Client: How does a small binder grip a site where greasy side chains and prolines lie among charged and polar groups, which are costly to strip of water? The target is a HIT domain-containing protein from an Oceanospirillaceae bacterium.

Its sequence is: MLAQPTDFHLDPRLEADCEFVVDLPISRLLLMNNASVPWFILVPRVDEATEMTHLAMPIQHQLLAEVNQVSQLLEQLYQPQNLNIGALGNVVSQLHIHVIGRFHSDPAWPSPVWGNLPNKPYIASELPKMLDKIRQRLG

The starting minibinder, 74 residues long, is: MTEEEFEKYYEIFKPSLSQFIDTYVLFYGEIPDDEIFEEFIDFIIESAKSQGVSEEDVIEIAFYYYREMRKKAQ

The predicted pose of the binder on its target:
């Protein structure tokens, strides 16, 4: 049985690598700071959760609804050829779900993005406008 | 809370409350019971605090919406 969420702490590596977008009902939504592909991350705000099975089933269903919401947003804004959705906890153990837009032209195609993208941060002066656009579509 | 505050906050939280209940009905075929709904409210309390809404007010709004949905589900 998982403890009630009281104080949520985002893993420092996620905080360092990502931009905050918005808090959805369950998830903190982040944007990975790599402009090579549209790359969102949902972090359920449940302290000490490292796996989906640590969440009560109704909360897992709500998380899935939020993953689907973000997936639809990504499709509307970027029109990717497909999505990659997954959780990889080997380095950052805090449960976090990636939703990544993929293109035949992206630098990693057809490989997974991990280890296969150039370091290409978003232009800092343009980032606030982009985040505001994303927030407006979600809200 | 005042009637004006209630209307303001209701519009803020209704989408989240609606999404949870609709999703639950999709998977379980029924409205969640009080205990399950209370668990969900705990997730939105943190967001509410950042918007200056007290825990008590969030709970009042959430259960108002929930009771309305239970009436409709008869």
């Amino acid at each position: 049985m998982l403890a009630q969420p009281t104080d949520f702490h985002l893993d420092p590596r996620l905080e360092a690598d990502c931009e905050f977008v918005v808090d959805l009902p369950i998830s903190r939504l982040l944007l990975m700071n790599n402009a090579s592909v549209p790359w969102f991350i949902l972090v359920p705000r449940v302290d000490e959760a490292t796996e989906m099975t640590h969440l009560a089933m109704p909360i897992q269903h709500q998380l899935l609804a939020e993953v689907n919401q973000v997936s639809q947003l990504l499709e509307q804004l970027y029109q990717p050829q497909n999505l990659n959705i997954g959780a990889l906890g080997n380095v950052v153990s805090q449960l976090h779900i990636h939703v990544i837009g993929r293109f035949h032209s992206d630098p990693a195609w057809p490989s997974p993005v991990w280890g296969n993208l150039p370091n290409k941060p978003y232009i800092a002066s343009e980032l606030p406008k982009m985040l505001d656009k994303i927030r407006q579509r979600l809200g | 809370m005042t009637e004006e505050e209630f209307e303001k906050y209701y519009e803020i939280f209704k989408p989240s409350l609606s999404q949870f209940i609709d999703t639950y009905v999709l998977f379980y075929g029924e409205i969640p019971d009080d205990e399950i709904f209370e668990e969900f409210i705990d997730f939105i309390i943190e967001s509410a605090k950042s918007q200056g809404v007290s825990e008590e007010d969030v709970i009042e709004i959430a259960f108002y919406y929930y009771r309305e949905m239970r009436k409709k589900a008869q």

Consultant: It has to cover the nonpolar surface while leaving polar groups either a partner or access to solvent. Every structure and binding outcome here is a computed prediction, not a measurement. Each round makes one or more swaps in the best design so far, the template. The starting design has no reliable placement on the target.

Client: With Y28M, in the binder's first helix, does it become less sticky toward the target?

Consultant: Yes, it is predicted to be less sticky. Methionine gives up tyrosine's ring and hydroxyl for a flexible chain, but neither version docks convincingly, so contacts offer no explanation.

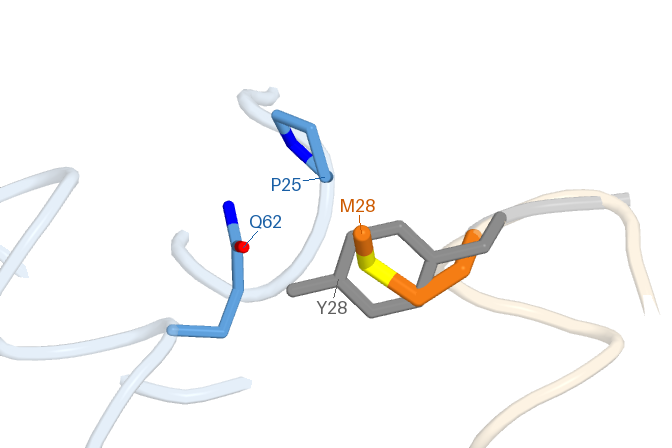
Y28M near target P25 and Q62, with the old binder overlaid on the new pose, the old side chain gray, the new one orange and target residues blue. Here and below, any dashes link polar atoms that lie close in one sampled model; some don't hold up in repeat predictions, and the text doesn't count them.

Client: True or false: compared with the template, Y28T changes binding very little.

Consultant: False; predicted binding deteriorates. The placement stays uncertain. Threonine offers a hydroxyl and methionine offers nonpolar surface, yet neither replaces tyrosine, which suggests that its ring matters.

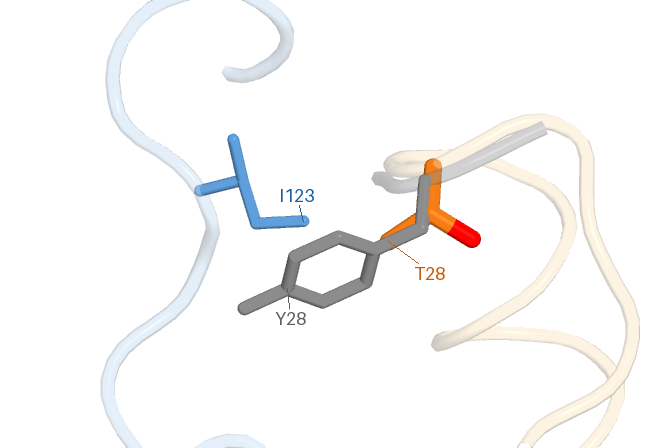
Y28T near target I123, with the old binder overlaid on the new pose.

Client: Is Q19L in the first helix, together with F40W in the second, an improvement?

Consultant: No, a predicted step backward. Both swaps add nonpolar surface, but there is still no dependable pose, and their effects cannot be separated.

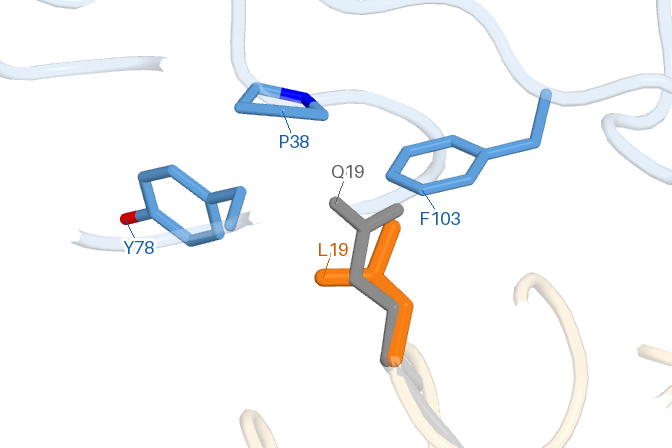
Q19L near target P38, Y78 and F103, with the old binder overlaid on the new pose.

Client: Do S16T and Q19M, both in the first helix, bring about stronger binding?

Consultant: No, modelled binding weakens. One adds a methyl group and the other trades an amide for a thioether. Without a trustworthy interface, the cause remains open.

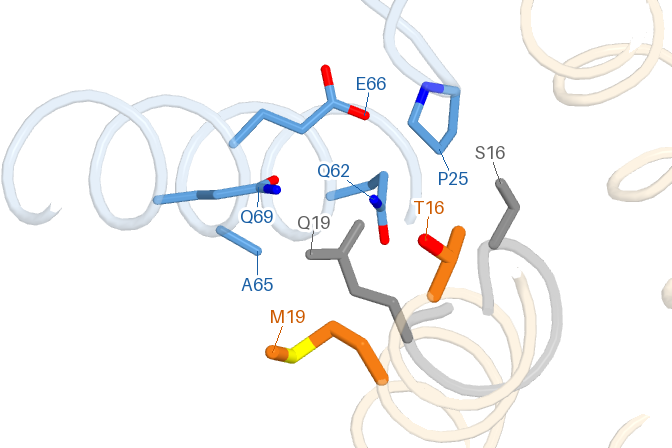
S16T and Q19M with target P25, Q62, A65, E66 and Q69.

Client: Does E46T, in the second helix, make the binder less sticky?

Consultant: No, it is predicted to become far stickier. A credible pose appears, with binder T46 resting against target F8 and R45 and hydrogen bonding to R45. Glutamate might seem the natural partner for an arginine, but a compact, uncharged side chain probably fits better beside the phenylalanine ring. This becomes the template.

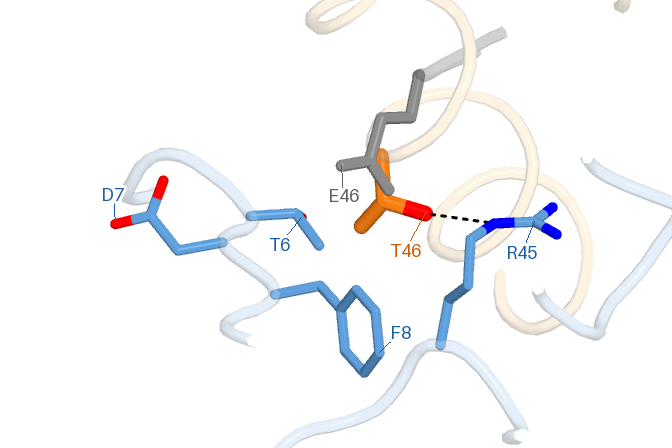
E46T with target T6, D7, F8 and R45.

Client: True or false: F27Y, in the first helix, makes very little difference.

Consultant: False; computed binding improves, and the swap is kept. Both rings lie against target H61. The added hydroxyl may suit a partly exposed spot, but no new hydrogen bond appears to account for the gain.

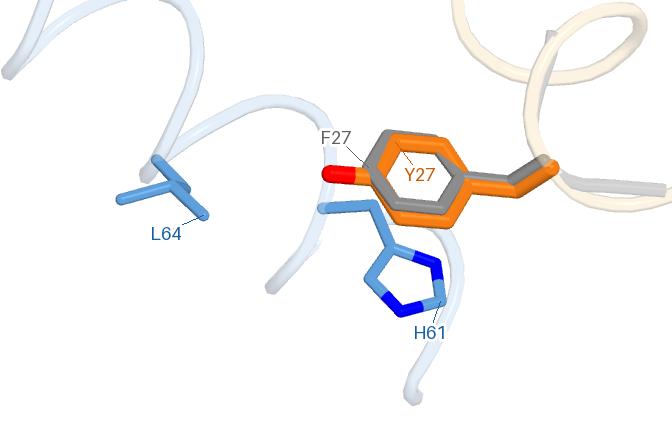
F27Y with target H61 and L64.

Client: Is D42K, in the second helix, an improvement on that template?

Consultant: Yes, a predicted improvement, and it carries forward. The aspartate has no lasting contact, and the lysine only grazes target Q4. Reversing a charge on this acidic binder may help electrostatically, or lysine may favor the helix; so faint a contact explains little.

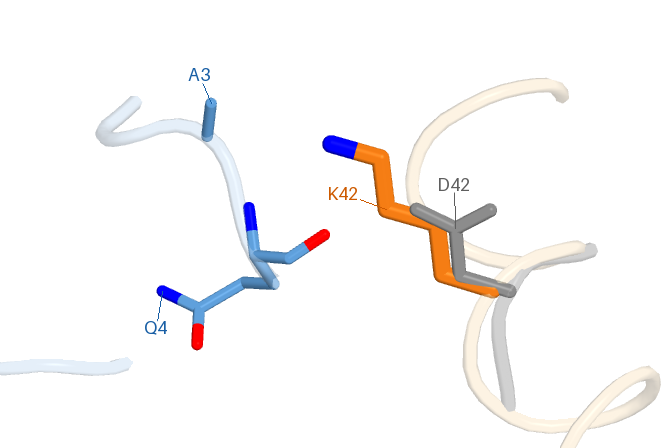
D42K with target A3 and Q4.

Client: Does E55D, in the third helix, give stronger binding?

Consultant: No; predicted binding about matches the template, which keeps E55. The glutamate brushes target T6, while the shorter aspartate hydrogen bonds to it. Elsewhere, binder T23 shifts its packing from target Q62 to H61, and binder I44 leaves target P25, so gains and losses may cancel.

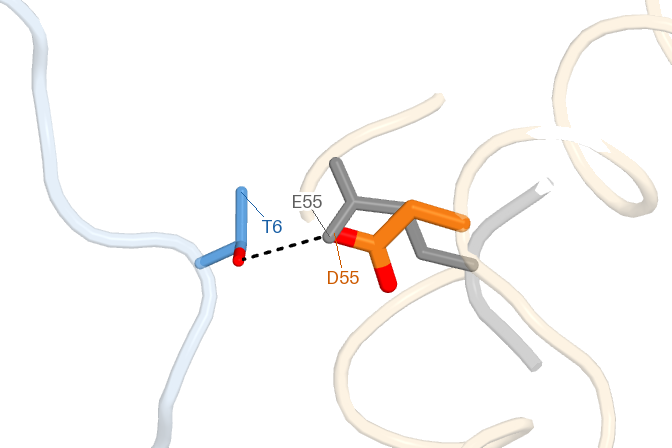
E55D with target T6.

Client: With F43I, in the second helix, does the binder become less sticky?

Consultant: Yes, less sticky in the prediction. Isoleucine meets the same target residues as phenylalanine, I26, R45, V46 and I59, but the backbone hydrogen bond to R45 disappears. A smaller, branched side chain probably fills this largely nonpolar hollow less well.

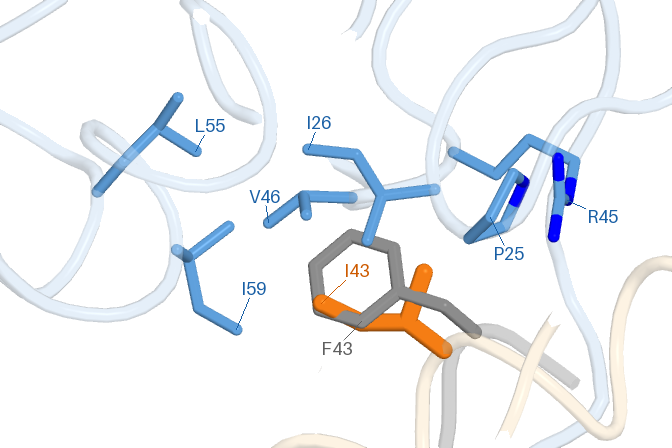
F43I with target P25, I26, R45, V46, L55 and I59.

Client: True or false: E39I, in the same helix, hardly changes binding.

Consultant: False; modelled binding deteriorates. Either residue leans on target I59, so a greasier partner for it is no automatic gain. Binder K42 picks up target P5, while binder K49 loses its hydrogen bond to target T6, which may contribute to the decline.

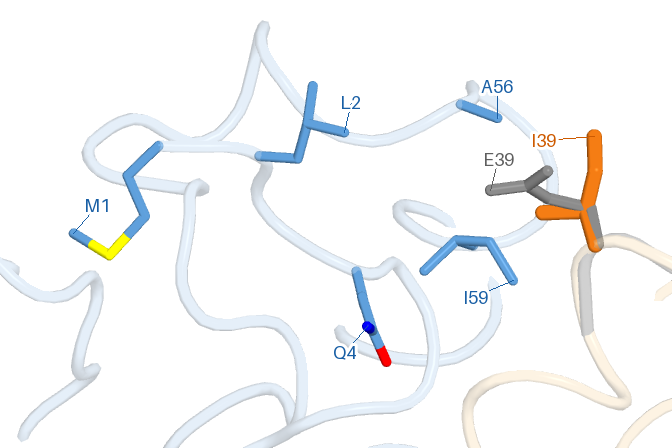
E39I with target M1, L2, Q4, A56 and I59.

Client: Is S16I combined with E39K an improvement?

Consultant: No, a large predicted step backward. Binder I16 keeps serine's contact with target P25 and adds Q62, but binder K39 lets go of target I59. The pose shifts, and binder T23 loses its hydrogen bond to target Q62. Neither swap can be blamed alone.

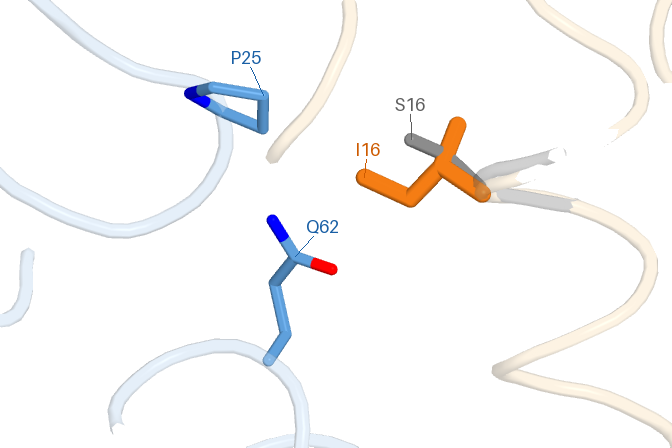
S16I near target P25 and Q62, with the old binder overlaid on the new pose.

Client: Does I44H, in the second helix, bring about stronger binding?

Consultant: No, predicted binding weakens sharply. Isoleucine sits against target P25, whereas histidine only skims P25 and R45. Binder Q19 gains a hydrogen bond to target Q69, and binder K49 loses its bond to target T6. The rigid, polar ring may fit poorly, though the contacts hardly explain so large a drop.

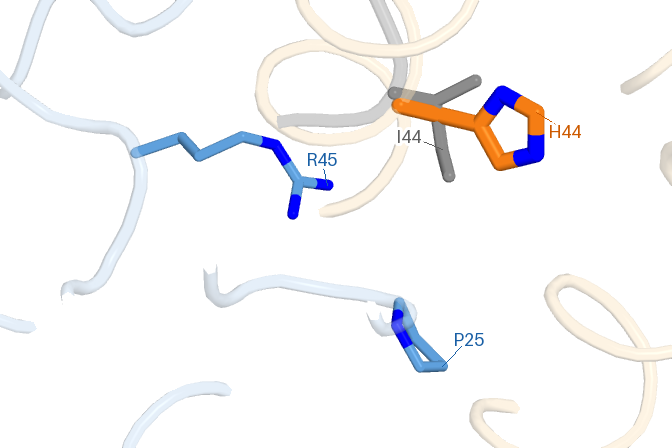
I44H with target P25 and R45.

Client: Does F43L leave the binder less sticky?

Consultant: Yes, far less sticky, by the prediction. Leucine retains target I26, R45, V46 and I59, and even the backbone hydrogen bond to R45, although binder K49 again loses target T6. Since isoleucine also falls short, I infer that this hollow prefers a broad, flat ring. Touching the same neighbors does not mean fitting them equally well.

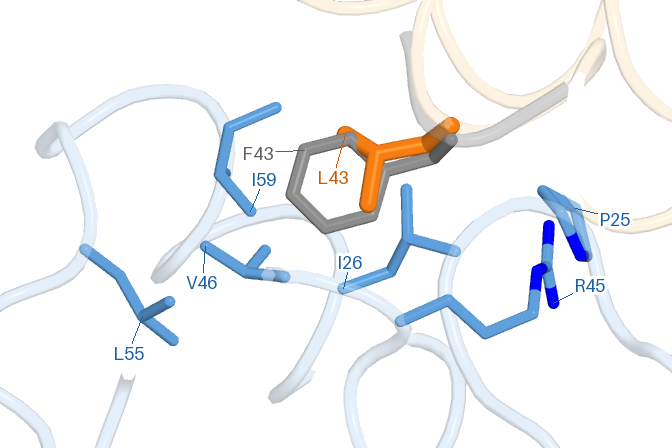
F43L with target P25, I26, R45, V46, L55 and I59.

Client: True or false: T46V with S50R, both in the second helix, changes binding very little.

Consultant: False; predicted binding improves, and both enter the template. Valine, similar in shape to threonine, stays against target F8 and R45 while giving up the T6 contact and the hydrogen bond to R45, so that bond seems dispensable. Binder S50 scarcely reaches target D23 and R28, whereas R50 lies against target F20, despite the nearby positive charge of target R28. Arginine often pairs well with aromatic rings, but the credit belongs to the swaps jointly.

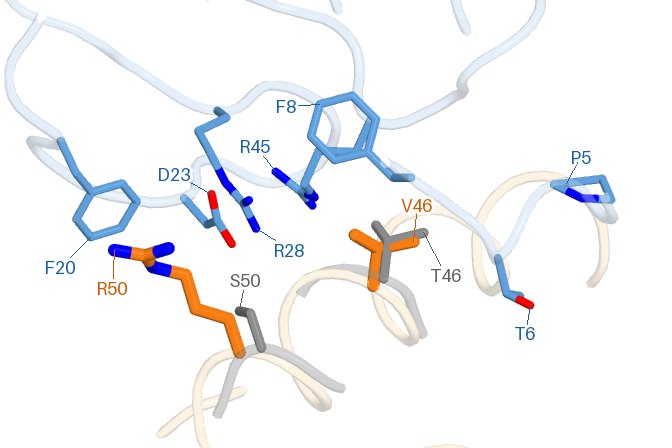
T46V and S50R with target T6, F8, F20, D23, R28 and R45.

Client: Is the binder's V46F an improvement on this template?

Consultant: No, a computed step backward. Phenylalanine keeps target F8 and R45 and also reaches D7. The ring may crowd this loop or shield the aspartate from water, consistent with a preference for something compact and uncharged.

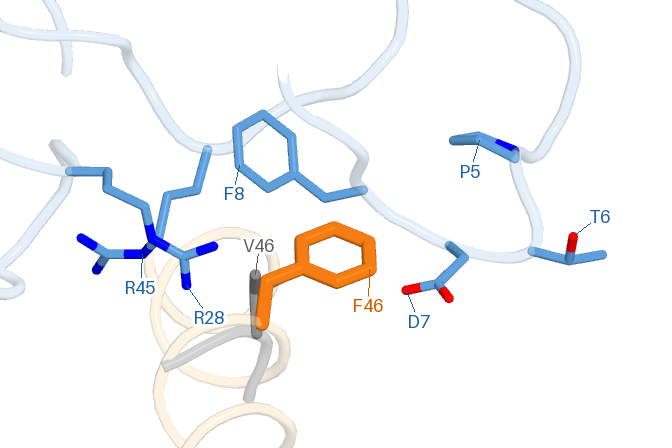
V46F with target D7, F8 and R45.

Client: Do F40W and I45L, both in the second helix, produce stronger binding?

Consultant: No, modelled binding weakens greatly. Binder F40 covers target P25 and I26; tryptophan keeps P25 and hydrogen bonds to its backbone, but trades I26 for I59. Binder F20, E39 and F43 lose target P58, I59 and P44, respectively. Binder position 45 makes no lasting contact either way. The larger ring may disturb its neighbors, but F40W has not been seen alone.

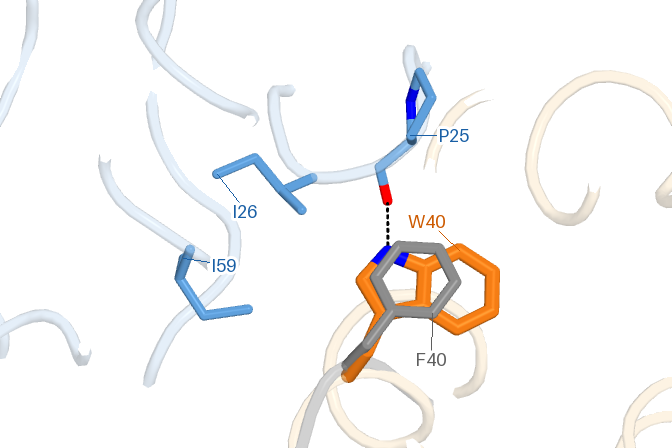
F40W with target P25, I26 and I59.

Client: With F20M, in its first helix, does the binder become less sticky?

Consultant: Yes, it is expected to be less sticky. Phenylalanine rests on target P58 and Q62; methionine keeps Q62 but exchanges P58 for P25. Binder F40 meanwhile moves from target P25 to P58 and I59, and binder I36 and E39 lose contacts. The rigid ring may help organize this whole patch.

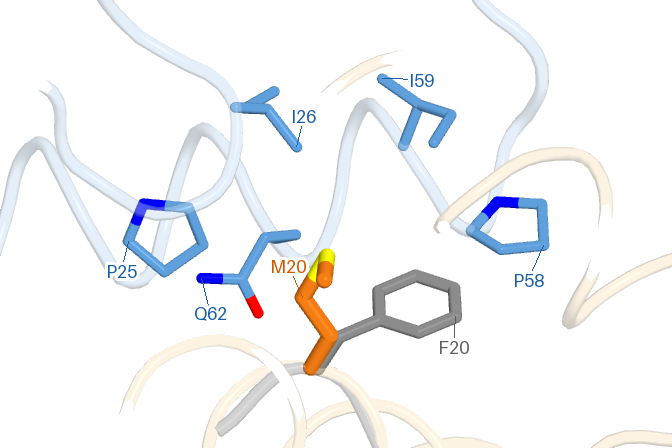
F20M with target P25, I26, P58, I59 and Q62.

Client: True or false: R50L has very little effect on binding.

Consultant: False; predicted binding deteriorates severely. Leucine removes the like charge near target R28, but the pose, including arginine's contact with target F20, is no longer reliable. Serine here also supports a pose, so the position may prefer a polar side chain beside target D23 and R28.

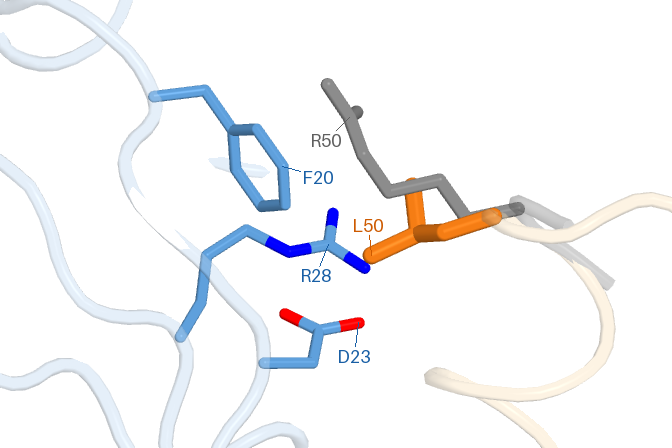
R50L near target F20, D23 and R28, with the variant overlaid on the earlier design's pose.

Client: Is I44E an improvement on the template?

Consultant: No, the two are predicted to be roughly equal, and I44 stays. Glutamate only brushes target P25 and R45, much as histidine does. Looser packing on P25 is therefore unlikely to explain histidine's penalty by itself, although the two swaps are made in different templates.

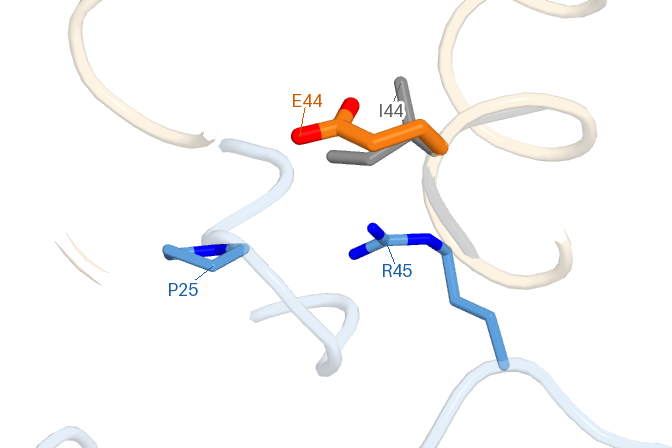
I44E with target P25 and R45.

Client: Which design comes out best overall?

Consultant: The one carrying F27Y, D42K, E46V (by way of threonine) and S50R. It is predicted to bind far better than the start, with a confidently modelled interface.

Its sequence is: MTEEEFEKYYEIFKPSLSQFIDTYVLYYGEIPDDEIFEEFIKFIIVSAKRQGVSEEDVIEIAFYYYREMRKKAQ

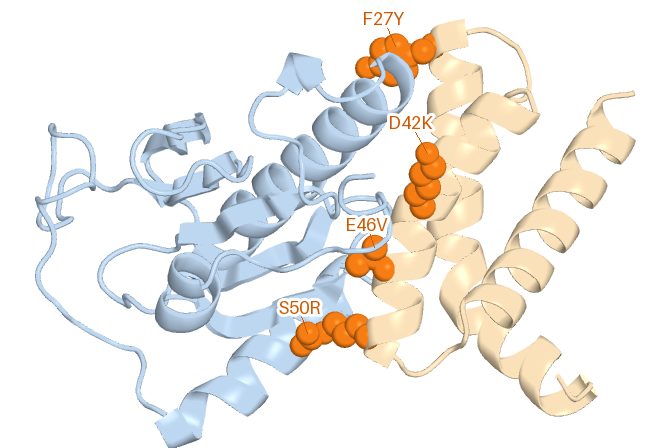
The whole final complex, with the target pale blue, the binder pale orange and side chains that differ from the start as orange spheres.

Client: So what does this target want from a binder?

Consultant: The predictions favor aromatic side chains presented by two helices. On the binder's first helix, F20, Y24 and Y28 gather around target P58, Y27 and Y28 meet target H61, and Y28 and T23 hydrogen bond to target H61 and Q62, respectively. On the second, F40 covers target P25 and I26, while F43 nestles among target I26, P44, R45, V46 and I59.

Further along the binder, they favor compact, uncharged valine or threonine at 46, against target F8 and R45, and arginine at 50, against target F20, with binder S47 hydrogen bonding to target D23. Lysine is preferred to aspartate at 42, while 44 accepts isoleucine or glutamate.

They argue against replacing the rings at binder positions 20, 28 and 43 with the nonaromatic residues tried, and against isoleucine at 39, histidine at 44, glutamate or phenylalanine at 46 and leucine at 50. Tryptophan at 40 is suspect, though seen only alongside other swaps. At this site, predicted binding appears to depend more on fitting shapes than on extra grease or extra hydrogen bonds.